Substitutions in a nanobody against ribosome-binding factor A

The surface this nanobody covers on ribosome-binding factor A from Fulvimarina manganoxydans combines exposed hydrophobic side chains on a beta sheet, neighbouring helices and an acidic loop.

Target sequence: MRDDMDRIETLIRSRIEEDFTNVPIVRVDVKPDTDEDGEDILWVRVIFDGQPADLDRRAVLKSIGRLRDVLEDIDVYDFPVISFASLADVHAASSA

Starting nanobody, the first parent sequence: QVQLVESGGGLVQPGGSLRLSCAASGSNLVVYTQGWYRQAPGKQRELVAHIYLGGYTRYADSVKGRFTISRDNAKNTVYLQMNSLKPEDTAVYYCNEGDAGFLPPGRPPPGGGGSWGQGTQVTVSS

Every structure here, like every gain, loss or tie, comes from computation rather than measurement. Numbering is sequential along each chain and follows no antibody scheme.

The first design is Y32L+Y56L+R58N+F102A. In the parent sequence, Tyr32 hydrogen-bonds to target Asp89 and Arg58 forms a salt bridge with target Asp33, while Tyr56, Arg58 and Phe102 all lean on target Trp43. Predicted binding is reduced. Binder Leu32 touches target Phe84, Leu56 covers less of the sheet, and Asn58 and Ala102 contribute almost nothing. Lost aromatic surface and charge pairing probably matter, though no single substitution can be blamed.

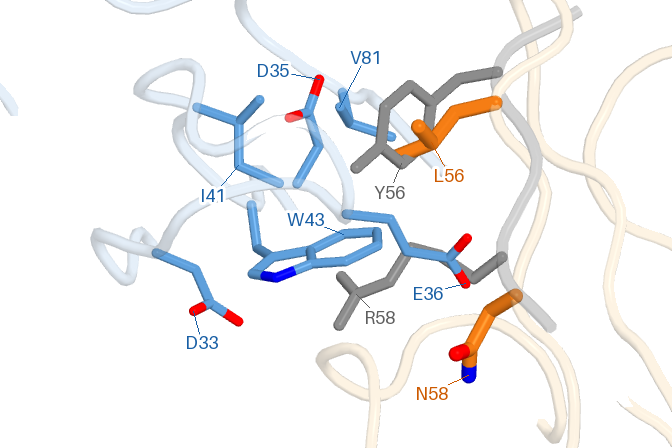
Y56L and R58N near target Asp33, Asp35 and Trp43, with old side chains gray, new ones orange and target residues blue. In every panel, a dashed line is a polar contact in that particular model; only those that persist from model to model count as bonds in the text.

D99N alters a CDR3 aspartate that pairs with target Arg45 and rests against Ala85. The design scores about level with the parent sequence. The asparagine has no lasting contact, which suggests the salt bridge is dispensable.

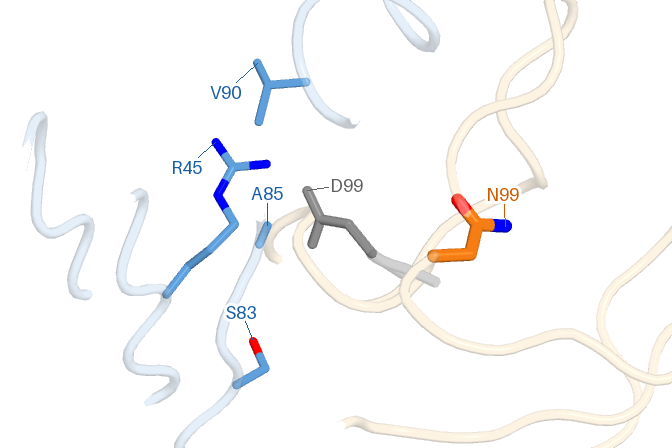
D99N beside target Arg45 and Ala85.

G112Q replaces a CDR3 glycine that grazes target Ala92, Ala93 and Ala96. Predicted binding is essentially unchanged. The glutamine only brushes Ala92, as might be expected at the rim of an interface.

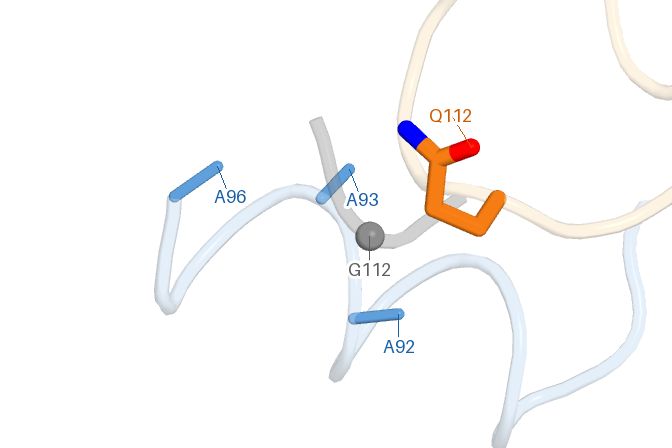
G112Q with target Ala92, Ala93 and Ala96.

V30I+V31M+P110D+G111Q spans two loops. In CDR1, Val30 touches target Leu61, and Val31 touches target Leu55 and Phe84; in CDR3, Pro110 meets target Ala93, and Gly111 skims target Ala96. By the model, binding is about as likely as before. Binder Met31 reaches target Val60, Ile30 and Asp110 lose contact, and Gln111 stays peripheral. The contacts don't explain why these losses cost so little.

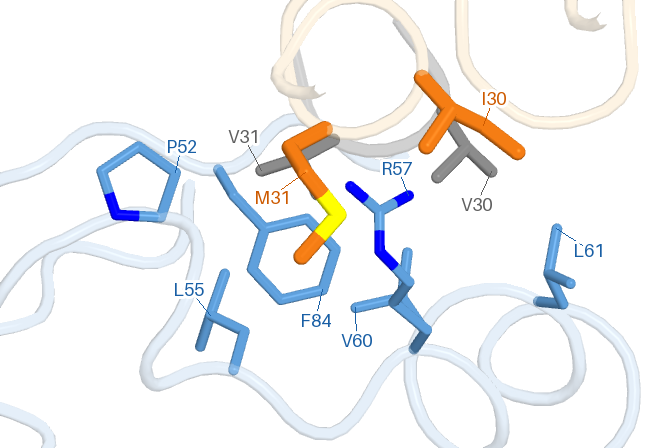
V30I and V31M among target Leu55, Val60, Leu61 and Phe84.

G112Y returns to the glycine beside the target's C-terminal alanines. The prediction hardly moves. Tyrosine merely grazes target Ala93, so even a large ring seems to find little to hold here.

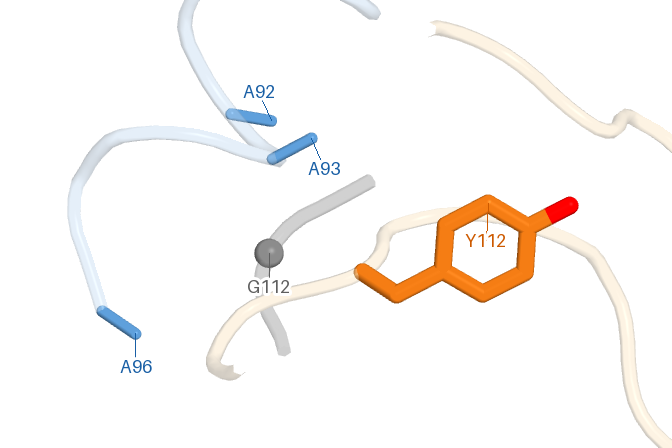
G112Y near target Ala92, Ala93 and Ala96.

P104D changes a CDR3 proline with no stable target contact. It scores much like the parent sequence. The aspartate finds no partner either. Binder Pro105 gains contact with target Trp43 while binder Asn28 loses its hydrogen bond to target Arg57, possibly an even trade.

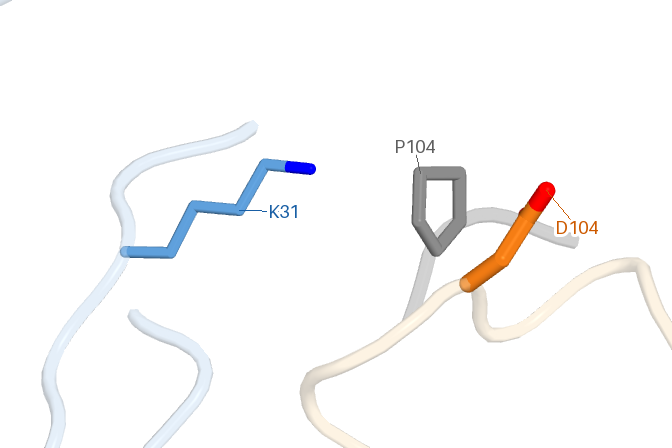
P104D and target Lys31.

D99S again removes the aspartate paired with target Arg45. Predicted binding holds steady. Serine makes no persistent contact and binder Phe102 loses much of its packing, but the backbone of binder Gly101 now hydrogen-bonds to Arg45, which may compensate.

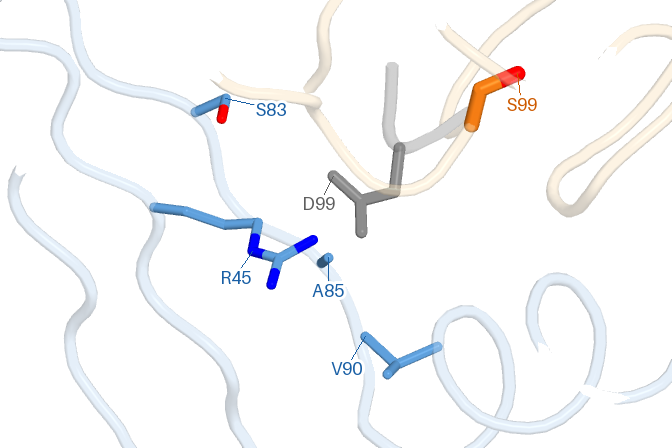
D99S near target Arg45 and Ala85.

G111L enlarges the glycine that skims target Ala96. The outcome is neutral, and the starting nanobody remains the parent sequence. Leucine does settle against Ala96, but presumably buries too little surface to matter.

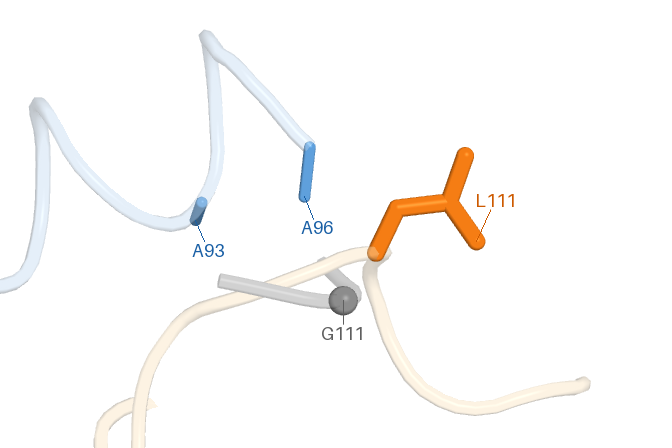
G111L with target Ala93 and Ala96.

In L29F+V31I+D99N+A100P, binder Leu29 and Ala100 start without stable contacts, Val31 sits on target Leu55 and Phe84, and Asp99 pairs with target Arg45. This design scores above the parent sequence and replaces it. Binder Ile31 keeps valine's contacts and adds target Pro52 and Val60, while Phe29 and Pro100 have no steady partners and Asn99 only brushes target Phe84. Fuller hydrophobic packing by isoleucine is plausible, but only D99N has been tried alone, with no effect, so the credit belongs to the set.

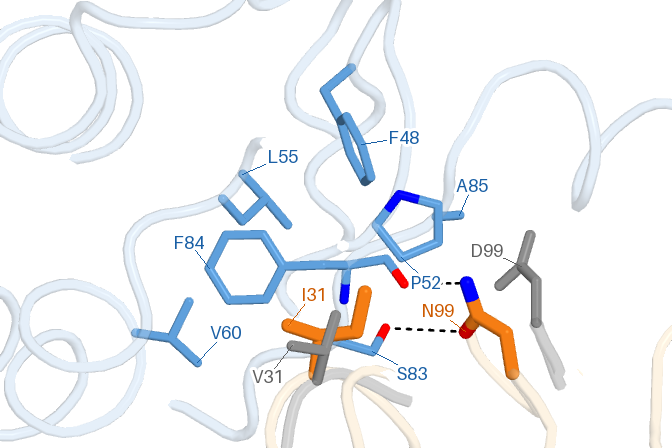
V31I and D99N with target Pro52, Leu55, Val60 and Phe84.

Next comes Y52A+L53S+F102Y+P110D. In CDR2, Tyr52 lies on target Trp43 and Val81, and Leu53 on target Val60, Ile82 and Phe84. Binder Phe102 touches target Asp29, Lys31 and Arg45, while Pro110 is now free. The result is less likely to bind, by the model. Binder Ala52, Ser53 and Tyr102 make only glancing contact, and Asp110 has no stable partner. Shrinking the CDR2 pair probably leaves hydrophobic target surface uncovered.

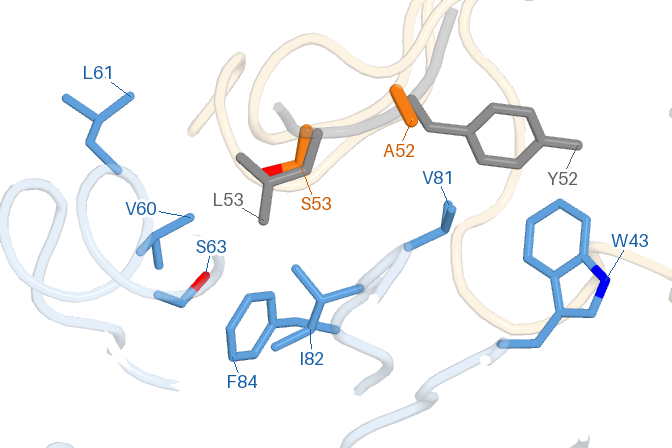
Y52A and L53S facing target Trp43, Val60, Val81 and Ile82.

Y52E changes only the tyrosine on target Trp43 and Val81. Predicted binding is sharply reduced. The model cannot place this nanobody reliably, so its contacts are unknown. A carboxylate is costly to strip of water and is likely a poor substitute for a ring on this nonpolar patch.

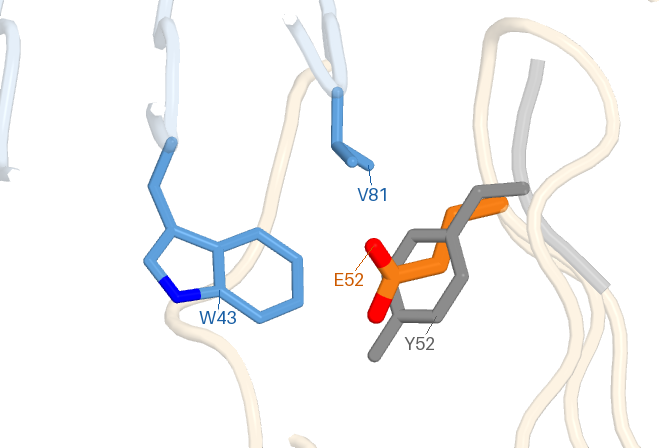
Y52E laid onto the earlier design's pose, beside target Trp43 and Val81.

L53Y swaps the leucine against target Val60, Ile82 and Phe84. It scores below the parent sequence. Yet the tyrosine hydrogen-bonds to target Ser63 and the backbone of Val60 and Leu61, and touches Ile64, though it leaves Phe84. The contacts alone don't explain the drop; leucine may simply fit this hydrophobic space better.

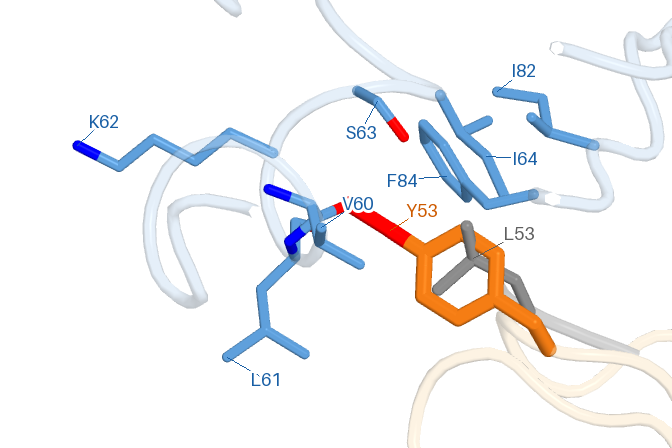
L53Y among target Val60, Leu61, Ser63, Ile64 and Phe84.

F102Y, now alone, adds a hydroxyl to the ring lying on target Asp29, Lys31 and Arg45. Predicted binding is improved, and the substitution is carried forward. The tyrosine moves to target Ala93, binder Leu103 takes over Lys31 and Arg45, and binder Pro105 meets target Ser83. The benefit seems to come from a rearranged CDR3. In the earlier combination, the other substitutions presumably outweigh it.

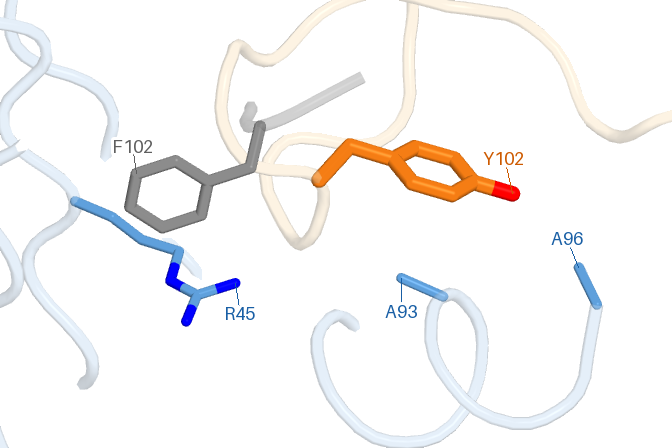
F102Y with target Arg45, Ala93 and Ala96, the old binder laid onto the new pose.

R58N shortens a CDR2 arginine that now rests on target Asp35. The design scores far below the parent sequence. Asparagine has no lasting contact, and binder Asn99 and Pro100 lose contacts too. A long, positive side chain probably suits this acidic stretch in both reach and charge.

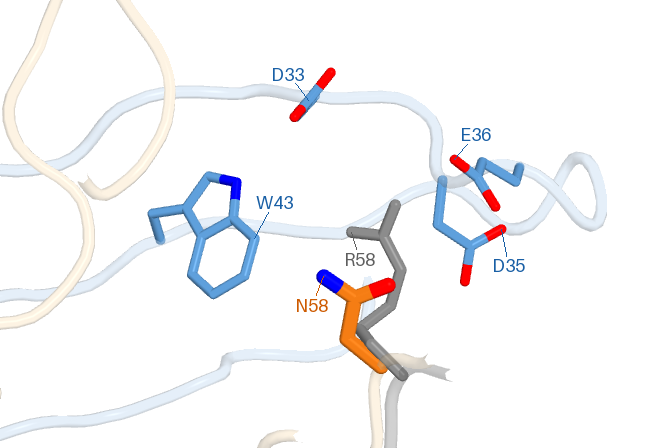
R58N near target Asp33, Asp35, Glu36 and Trp43.

V30S replaces a CDR1 valine now nestled against target Arg57, Val60 and Leu61. By the model, binding becomes much less likely. Serine only grazes Arg57, binder Ile31 loses target Leu55, and binder Leu53 loses target Phe84. A small polar residue appears to loosen the surrounding hydrophobic cluster.

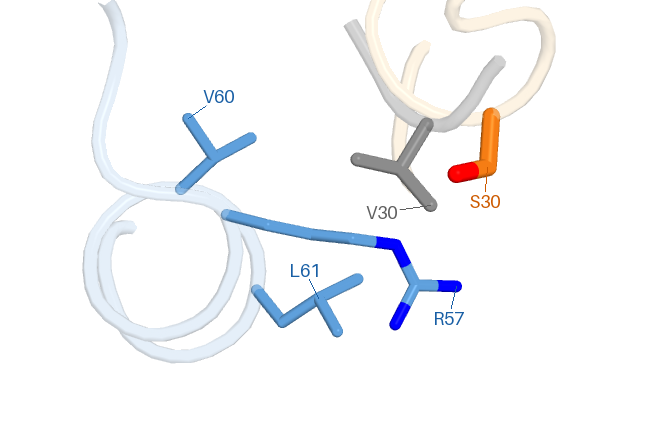
V30S beside target Arg57, Val60 and Leu61.

V30W replaces the same valine on target Arg57, Val60 and Leu61. It scores above the parent sequence and is kept. Tryptophan lies against Arg57 and Val60. In CDR2, Leu53 gains target Ile64, Tyr56 gains target Phe79, and Arg58 hydrogen-bonds to the backbone of target Thr34, although binder Asn28 loses hydrogen bonds. Taken with the serine result, this suggests that nonpolar bulk here helps seat the neighbouring loop.

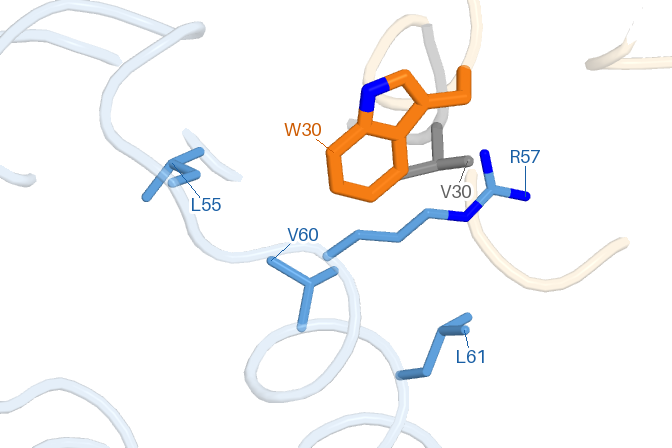
V30W beside target Arg57, Val60 and Leu61.

The best design overall is L29F+V30W+V31I+D99N+A100P+F102Y, which scores far above the start and has a confidently predicted interface.

Final sequence: QVQLVESGGGLVQPGGSLRLSCAASGSNFWIYTQGWYRQAPGKQRELVAHIYLGGYTRYADSVKGRFTISRDNAKNTVYLQMNSLKPEDTAVYYCNEGNPGYLPPGRPPPGGGGSWGQGTQVTVSS

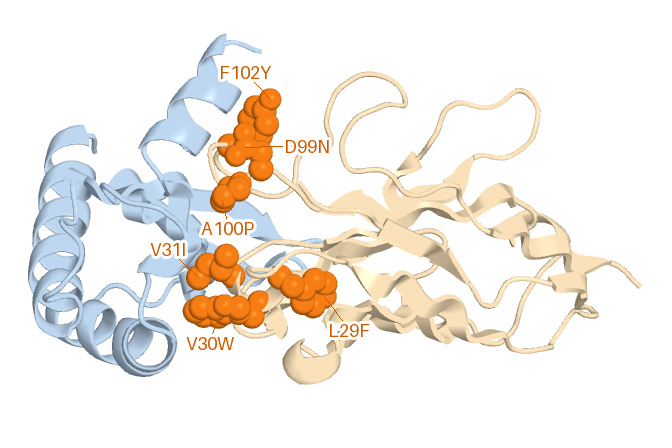
The final complex, with the target pale blue, the binder pale orange and side chains that differ from the start as orange spheres.

For this target, the predictions favor substantial hydrophobic side chains at binder positions 30, 31 and 53, here tryptophan, isoleucine and leucine, around target Val60 and Phe84. They favor keeping binder Tyr52 and Tyr56 over target Trp43 and Val81, although Tyr56 is never changed alone, and binder Arg58 facing the acidic stretch from target Asp33 to Asp37, where framework Lys64 also forms salt bridges. In CDR3 they prefer Tyr102 toward target Ala93, with binder Leu103 to Pro105 covering the sheet. The single substitutions at binder positions 99, 104, 111 and 112 make little difference. The things to avoid are small or polar replacements in the hydrophobic core, especially serine at 30 or glutamate at 52, along with tyrosine at 53 and a short, neutral side chain at 58.